Tuning a nanobody against a Drosophila ficolin-2-like protein

The target is a ficolin-2-like protein from Drosophila, possibly just one domain of it, and the binder is a 124-residue nanobody. Every structure and binding verdict here comes from computation, with nothing measured.

Target sequence: MQQSIEEKNQQISKLQNDVKNCEVKLEALKEKPIIGCTSFGDDPGVHQISFSNYSFDAICDSETAGPGWTVIQQRINGKEDFNRNWTTYREGFGSFDGDFFLGLEKIHRLTRFKPHELYIYLEKFDGKIEYARYQQFAIAGESDEYKLSISGCSGNATDMLSKNNNNKKFSTYDRDNDGWNDGNCALKHLGGWWYSDRSSKLESHRDLEKWIKIPESISSIDKQ

Starting nanobody: QVQLVESVGGLVQPGDSLRLSCAASGPLFRFYSMAWFRQVPGKEREFVSHITGSGKTEYADSVEGRFTISRDSAKRTVYLQMNTLAPEDTAAYYCAASLRYSKRPYRPEKYSSWGQGTLVTVSS

Here is the predicted structure of the unmutated complex.
């Protein structure tokens, strides 16, 4: 009787692991793009990115860092308001022929299967061009407040993300997920971001607002 | 919207060559597909040529082998080199731009931005 119970308990544990493994594989297949920017070779412009159960439009960039890059944020004229609430950051906002943010949920689904590279292109008012490239970039789902995972910075722009913003949750003026007990960083900096949980580092993060306020900045993710 | 400005066209003789240019404003040039159309008064705009941001080209049958479309990213400019011009090439030539990829670049409704047009006359 006890040996039979022990054998059944081992079978249950194995089946539970098998079910969990199948669920992971199934979810990965749902979230992997069927048609992404790599499907268009080096053809730039707005294309439809397709998954098995949903799709959205995105700009594919083939010139800045080579083919296969999906543009997730663009600031070229300063006309779009980036001081948006949680729902708007989740869904995305703006226009492809101007300033836009793709949307946190779309970025999460693009990076869910495995981390992507992130490329940040900056053109300053004086025409100086800088860039930062991150070998690993992903954001978690909404249940984890789109927590940032980022590392492996290179380029000639200052690394503003991996030191202070890695593993931080996203915040908006209406949803405070930063560790700043006395206030909301998104309220004070007038925009959504992965703000740090230390107040002294918040003051050092004023340079991060330059991405939002630089007249031309484009952030793109690489396919994997 | 991107603003497009064509070069001045001209009056030429049959067999001559002419190059048109189209300057595009703004930083998004690398994403745009560009096209040339032409129009004879009283007729619909006719597709001439198309070039993607990556440089892939397409031509109408009536101009293939005689016309060449090209682009220069540094100058944010698209060119149409027109060789072996004939009287039937007389038209107003229009530059057009589209940010969205299209499998049907020959349809004018696919383009969101247009130049003012420039007249090319091939005398008989």
């Amino acid at each position: 009787m006890q040996q039979s119970i022990e054998e059944k308990n081992q079978q249950i544990s194995k089946l539970q692991n098998d079910v969990k493994n199948c669920e992971v594989k199934l979810e990965a297949l749902k979230e992997k793009p069927i048609i992404g920017c790599t499907s268009f070779g080096d053809d730039p412009g707005v294309h439809q990115i397709s998954f098995s159960n949903y799709s959205f439009d995105a700009i594919c960039d083939s010139e800045t860092a080579g083919p296969g890059w999906t543009v997730i944020q663009q600031r070229i004229n300063g006309k779009e308001d980036f001081n948006r609430n949680w729902t708007t950051y989740r869904e995305g906002f703006g226009s492809f022929d101007g300033d836009f943010f793709l949307g946190l949920e779309k970025i999460h689904r693009l990076t869910r299967f495995k981390p992507h590279e992130l490329y940040i292109y900056l053109e300053k008012f004086d025409g100086k061009i800088e860039y930062a490239r991150y070998q690993q970039f992903a954001i978690a789902g909404e249940s984890d407040e789109y927590k940032l995972s980022i590392s492996g910075c290179s380029g000639n722009a200052t690394d503003m993300l991996s030191k202070n913003n890695n593993n931080k949750k996203f915040s908006t003026y209406d949803r405070d997920n930063d560790g700043w007990n006395d206030g909301n960083c998104a309220l004070k900096h007038l925009g959504g971001w992965w703000y740090s949980d230390r107040s002294s580092k918040l003051e050092s993060h004023r340079d991060l607002e330059k991405w939002i306020k630089i007249p031309e900045s484009i952030s793109s993710i690489d396919k994997q | 919207q991107v603003q497009l400005v064509e070069s001045v066209g001209g009056l030429v003789q049959p067999g001559d060559s002419l190059r048109l240019s189209c300057a595009a404003s703004g930083p998004l040039f690398r994403f745009y597909s560009m096209a040339w159309f032409r129009q004879v008064p009283g007729k619909e705009r006719e597709f001439v040529s198309h070039i993607t941001g990556s440089g892939k080209t397409e031509y109408a049958d009536s101009v293939e082998g005689r016309f060449t479309i090209s682009r220069d990213s540094a100058k944010r400019t698209v060119y149409l080199q027109m060789n072996t011009l004939a009287p039937e090439d007389t038209a107003a030539y229009y530059c057009a731009a589209s940010l969205r990829y299209s499998k049907r670049p020959y349809r004018p409704e696919k383009y969101s931005s247009w130049g003012q047009g420039t007249l090319v006359t091939v005398s008989s």

The site combines strands, carrying target V46, H47, D57, I59 and D61, with loops carrying D42, D43, E63, I76, F96 and D97. It is an acidic surface with hydrophobic patches. Numbering runs sequentially along each chain and follows no antibody scheme. Each step makes substitutions in the parent, meaning the best nanobody so far.

1. In CDR1, L28 rests against target I76 and D97, while R30 forms a salt bridge with target D61, touches E63 and hydrogen-bonds to T64. G53 in CDR2 grazes target P44. How would you describe the impact of L28R/R30V/G53F on binding? Strongly negative, the prediction says, so the parent stays. The variant has no reliable placement on the target. Lost CDR1 contacts or new bulk at 53 could each be responsible.

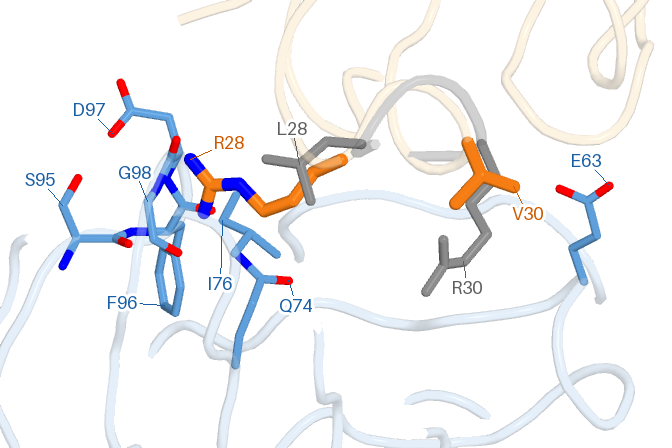
L28R/R30V laid onto the parent's pose, with old side chains gray, new ones orange and target residues, including E63, I76 and D97, blue. The close-ups each come from a single predicted structure, whose polar contacts are dashed; the description keeps to bonds found in a majority of the models.

2. Binder P27 lies against target I76, R30 pairs with target D61, and Y32 skims target D97. Would you expect P27I/R30H/Y32S to loosen the nanobody's hold? Yes, the predicted hold loosens greatly, and the variant is dropped. No dependable complex emerges. Removing proline may relax CDR1, and histidine is a poor salt-bridge partner, but these effects cannot be separated.

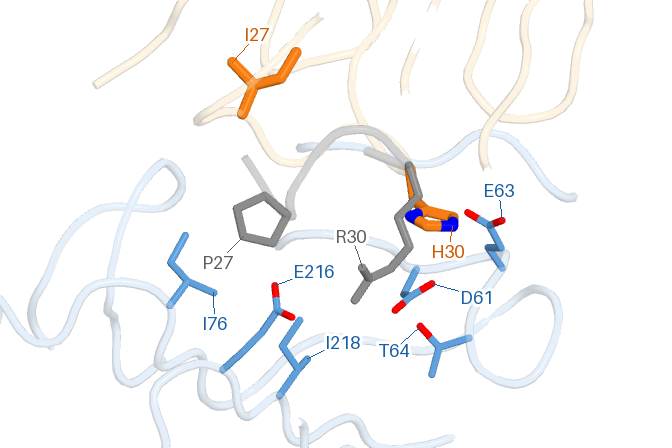
P27I/R30H overlaid on the parent's pose near target D61, E63 and I76.

3. Binder R30 reaches target D61, E63 and T64, whereas P105 in CDR3 has no lasting target contact. Does R30S/P105V show enhanced affinity over the parent? No, predicted affinity is sharply diminished, and the parent stands. With the binding geometry uncertain, the cause could be the missing salt bridge or a CDR3 shape that depends on proline.

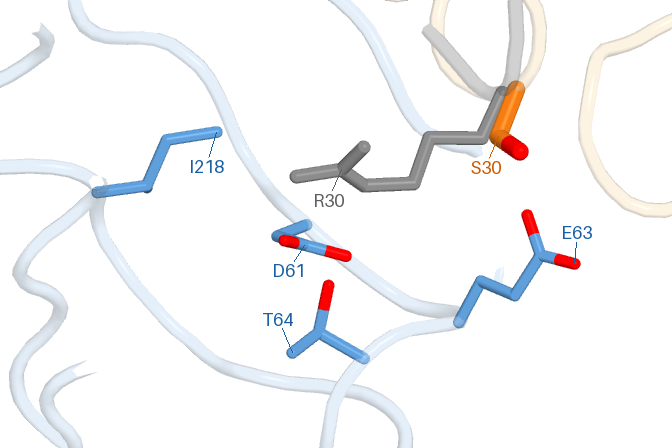
R30S placed on the parent's pose beside target D61, E63 and T64.

4. F31 in CDR1 sits against target I59 and D61, and T52 in CDR2 brushes target D43. Is F31Y/T52S an upgrade or a downgrade? Neither: it is a predicted sideways move and is not kept. Y31 preserves the ring's packing and adds a hydrogen bond to target D61, while S52 stays marginal. Binder S54 loses its bond to the target D42 backbone and K56 its packing against target D43, perhaps offsetting any gain.

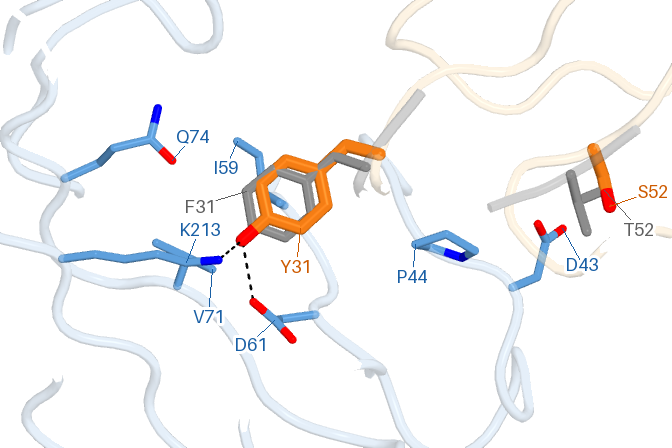
F31Y/T52S with target D43, I59 and D61.

5. Binder F31 covers target I59 and D61, S54 in CDR2 hydrogen-bonds to target D43 and the D42 backbone, and R107 in CDR3 has no regular partner. True or false: F31Y/S54G/R107L makes a weaker binder. False, it is predicted to be stronger and becomes the parent. Y31 hydrogen-bonds to target D61, G54 only grazes target D42 and P44, and L107 stays off the interface. Binder K56 loses its salt bridge to target D42. The contacts alone do not explain the gain, though glycine may let CDR2 settle more comfortably.

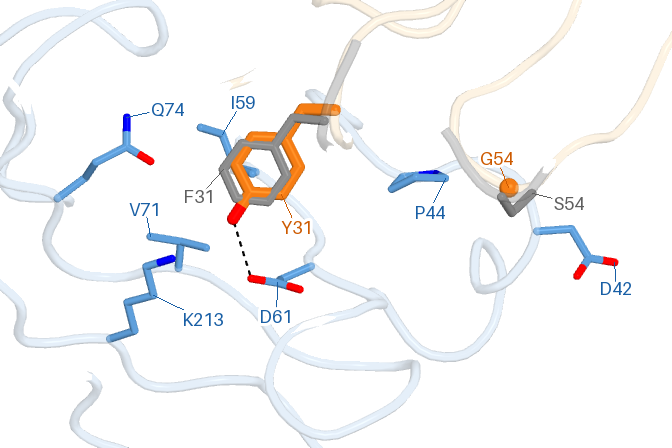
F31Y/S54G with target D42, P44, I59 and D61.

6. Within CDR1, L28 meets target I76 and D97, Y32 just reaches target D97, and S33 makes no consistent contact. What does L28W/Y32N/S33H do to affinity? It lowers the computed affinity steeply, and the parent remains. No trustworthy arrangement is found. Tryptophan may be too large here, or the other substitutions may disturb the loop's support.

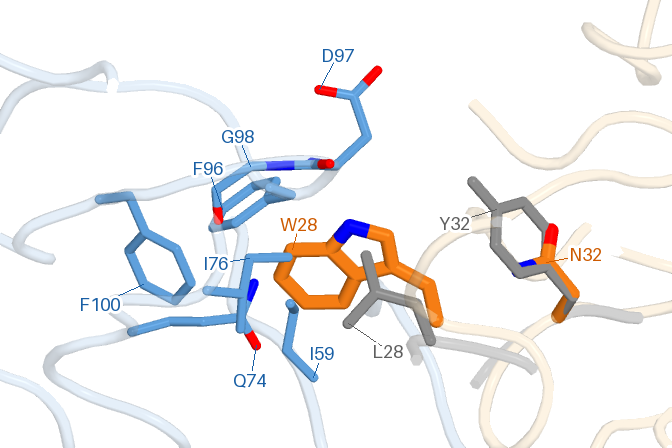
L28W/Y32N superimposed on the parent's pose near target I76, F96 and D97.

7. Binder P27 touches target I76, and T52 now leans on target D43. L99 in CDR3 nestles among target V46, F96 and D97, bonding backbone to backbone with V46. How would you describe the impact of P27W/T52K/L99F? Very negative, by prediction, so nothing carries forward. The modelled placement is unreliable. Every new side chain is larger, which makes crowding plausible.

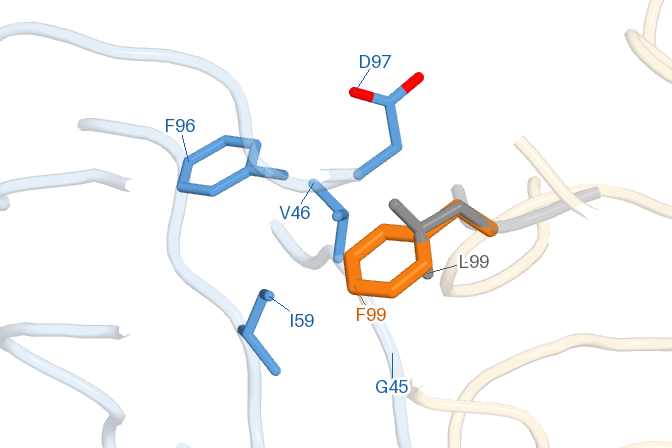
L99F laid onto the parent's pose among target V46, F96 and D97.

8. Binder P27 and L28 share target I76, while L99 lies against target V46, F96 and D97. Would you expect P27E/L28G/L99F to loosen the hold? Yes, the modelled hold is far looser, and the parent stays. There is no credible complex to inspect. Glutamate brings negative charge toward an acidic site, glycine removes packing, and phenylalanine may fit poorly, so any of them could contribute.

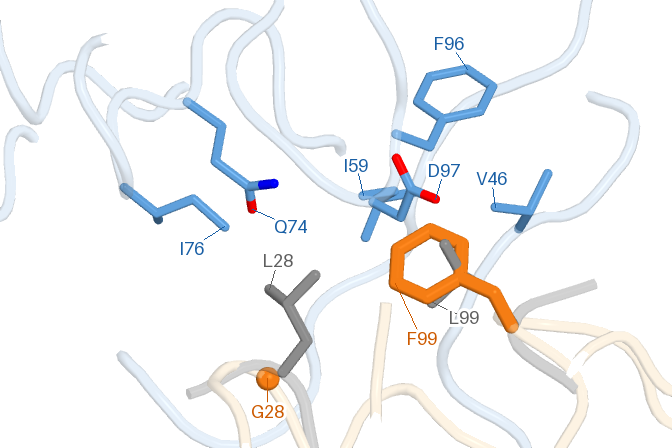
L28G/L99F overlaid on the parent's pose near target V46, I76 and F96.

9. Binder Y31 engages target I59 and D61. In CDR3, L99 and Y101 both bond to the target V46 backbone, with Y101 also resting on target D43 and H47. Does Y31S/L99H/Y101N enhance affinity? No, expected affinity is greatly diminished, and the variant is discarded. Its position on the target is unresolved. Making these side chains more polar probably strips away much of the packing.

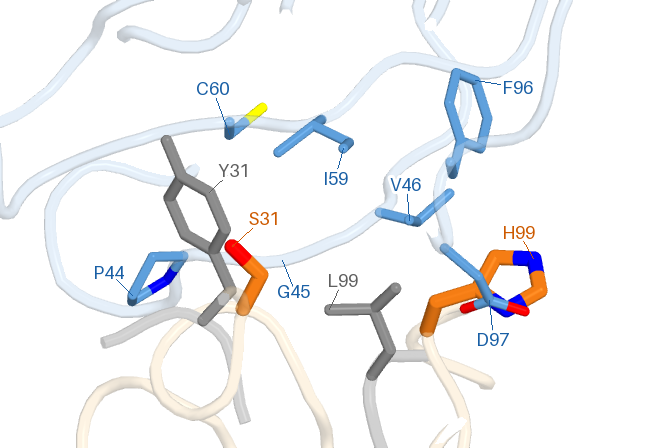
Y31S/L99H with target V46, I59 and F96.

10. Binder L28 contacts target I76 and D97, R30 pairs with target D61 and touches E63, and S33 has no stable partner. Is L28N/R30S/S33A an upgrade or a downgrade? A predicted upgrade, and the new parent. N28 hydrogen-bonds to target Q74, S30 touches and hydrogen-bonds to target E63, and A33 stays out of contact. Short polar side chains may suit this patch, although none is tested alone. The R30 salt bridge is evidently dispensable here, which casts suspicion on P105V in step 3.

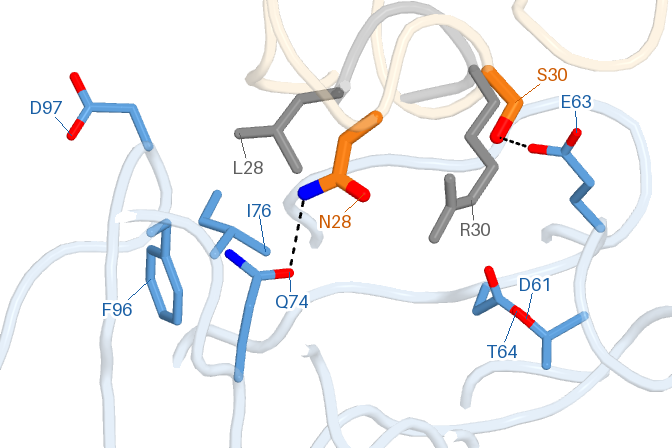
L28N/R30S with target D61, E63, Q74 and I76.

11. Binder S30 hydrogen-bonds to target E63, and Y31 to target D61. True or false: S30R/Y31F weakens binding. True, predicted binding becomes much weaker, so the parent is retained. R30 regains the salt bridge to target D61 and still touches E63, and F31 keeps the ring contacts, but the hydrogen bonds disappear. The salt bridge apparently cannot make up for what is lost.

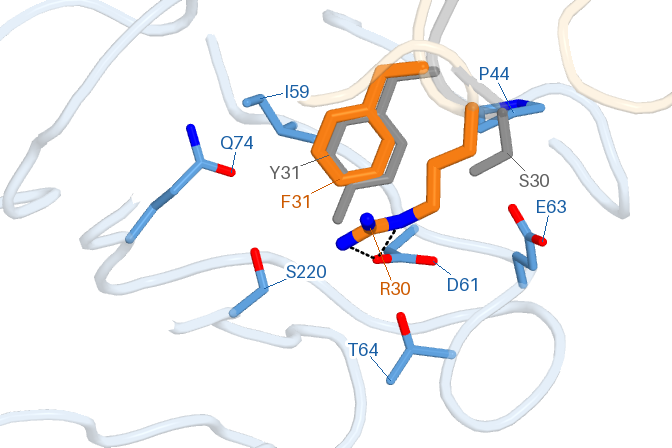
S30R/Y31F with target I59, D61 and E63.

12. Binder P27 sits on target I76, T52 bonds to the target D42 backbone and touches D43, and G53 skims target P44. What does P27R/T52K/G53E do to affinity? It lowers it severely in the prediction, and the variant is set aside. No convincing complex forms. Long charged side chains may not fit these spots, and glutamate could be repelled by the target's acidic loop.

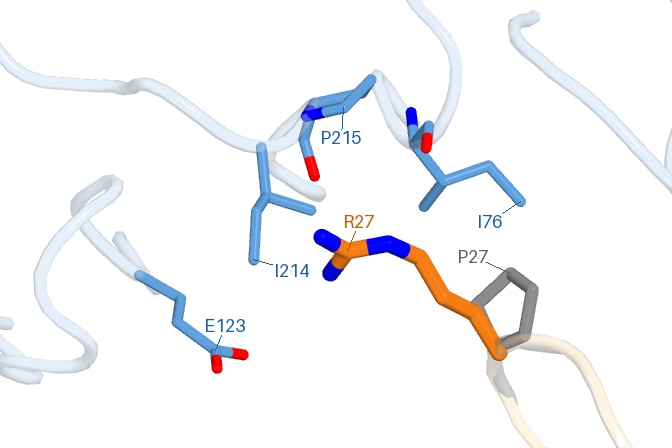
P27R placed on the parent's pose near target I76, E123 and I214.

13. Binder L99 and Y101 clasp the backbone of target V46 and also touch target F96 and H47, respectively. How would you describe the impact of L99R/Y101N? Heavily negative, as computed, leaving the parent in place. The new contacts cannot be read with confidence. Backbone bonds need no particular side chain in principle, but they probably rely on leucine and tyrosine packing to stay aligned.

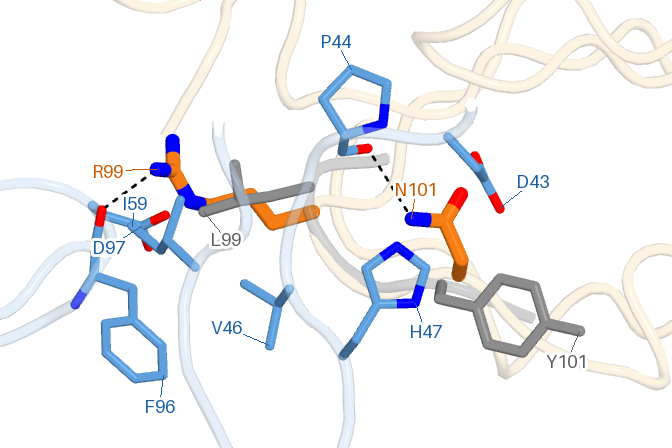
L99R/Y101N with target V46, H47, F96 and D97.

14. Binder Y31 lies against target I59 and bonds to D61, while S98 in CDR3 makes no persistent contact. Would you expect Y31F/S98R to loosen the hold? Yes, the predicted hold loosens drastically, and neither substitution is kept. The variant finds no well-defined placement. The missing hydroxyl could matter, or arginine could distort the loop next to binder L99.

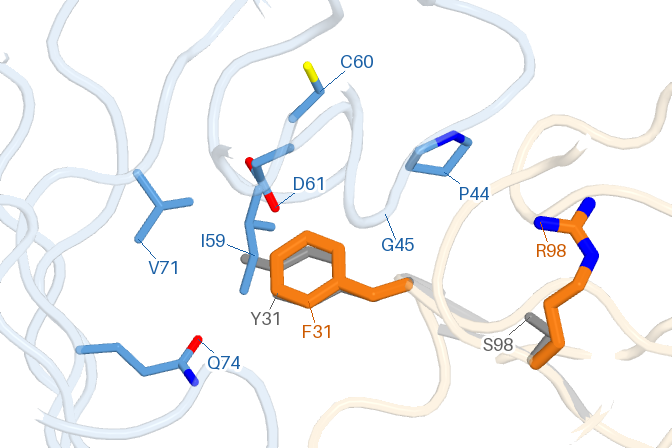
Y31F/S98R superimposed on the parent's pose near target P44, I59 and D61.

15. Binder Y31 again starts out bonded to target D61, and K110 in CDR3 is off the interface. Does Y31F/K110A show enhanced affinity? No, predicted affinity is comparable, and the parent stays. F31 still meets target I59 and D61 without the hydrogen bond, and binder Y101 loses its contact with target D43. Unless K110A compensates, the hydroxyl matters little, pointing to S30R and S98R as the likelier problems in steps 11 and 14.

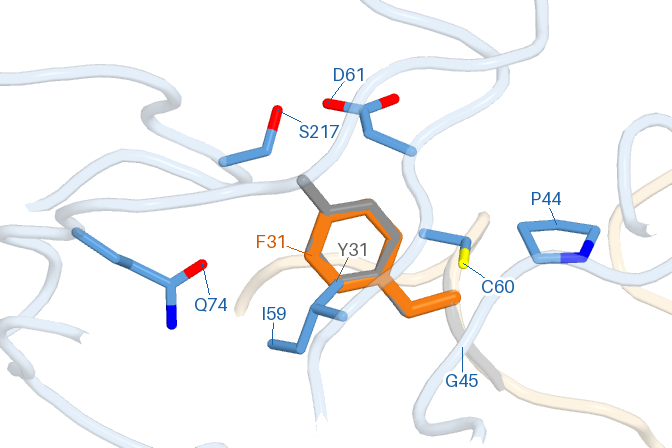
Y31F with target I59, C60 and D61.

16. Binder T52 bonds to the target D42 backbone and presses against D43, while Y106 in CDR3 has no lasting contact. Is T52S/Y106E an upgrade or a downgrade? An upgrade in predicted binding, and it becomes the parent. S52 keeps the bond but gives up the packing, and binder K56 gains a salt bridge to target D43. Serine may leave room for that pairing. However, T52S brought no net gain alongside F31Y in step 4, and E106, though out of contact, could act indirectly.

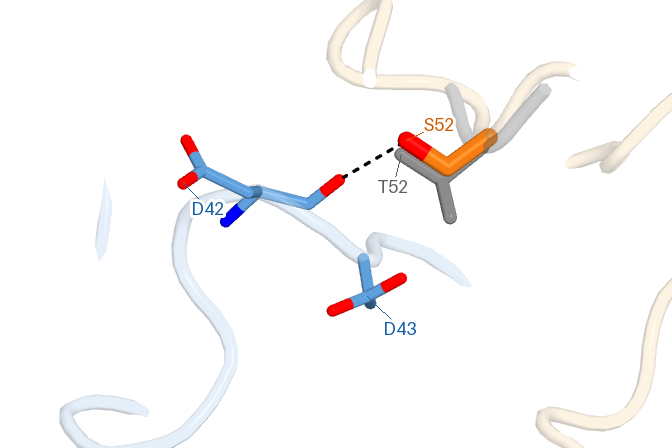
T52S beside target D42 and D43.

17. Binder Y31 rests on target I59 and D61, L99 on target V46, F96 and D97, and Y101 on target D43 and H47. True or false: Y31P/L99Y/Y101L makes a weaker binder. True, it is predicted to be far weaker and is not adopted. No reliable geometry results. Proline may bend CDR1, and exchanging leucine and tyrosine may spoil the fit of CDR3 despite preserving its composition.

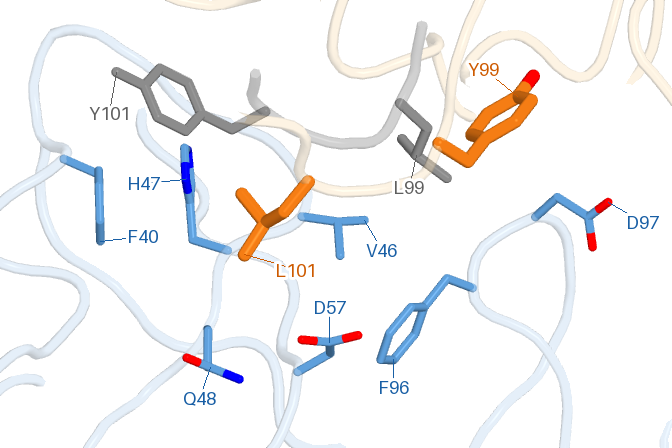
L99Y/Y101L with target V46, H47 and F96.

The best design overall comes from step 16 and carries L28N/R30S/F31Y/S33A/T52S/S54G/Y106E/R107L. It is predicted to bind far better than the starting nanobody, and its interface is modelled with confidence.

Final nanobody: QVQLVESVGGLVQPGDSLRLSCAASGPNFSYYAMAWFRQVPGKEREFVSHISGGGKTEYADSVEGRFTISRDSAKRTVYLQMNTLAPEDTAAYYCAASLRYSKRPELPEKYSSWGQGTLVTVSS

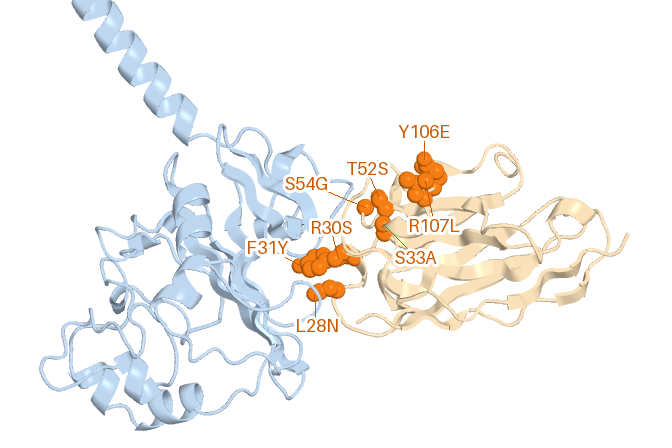
The final complex, with the target pale blue, the binder pale orange and side chains that differ from the start as orange spheres.

The predictions favor an intact CDR3 anchor. Binder L99 and Y101 bond to the target V46 backbone, with leucine against target V46, F96 and D97 and tyrosine against target D43 and H47. Between them, binder R100, which was never varied, forms a salt bridge with target D57. Every variant replacing L99 fares much worse, although each carries other substitutions too.

In CDR1, they favor proline at 27 against target I76, short polar residues at 28 and 30 for target Q74 and E63, and an aromatic ring at 31 over target I59 and D61, its hydroxyl seemingly optional. In CDR2, small residues appear to suit the acidic loop: binder S52 and G54 bond to the target D42 backbone while binder K56 pairs with target D43.

The predictions argue against adding arginine or lysine simply because the site is acidic, since every variant that does so fares much worse. They also disfavor combinations that put bulky residues at binder positions 27, 28, 52, 53 or 98, or that remove binder P105. This target appears to reward close fit and well-placed hydrogen bonds over extra positive charge.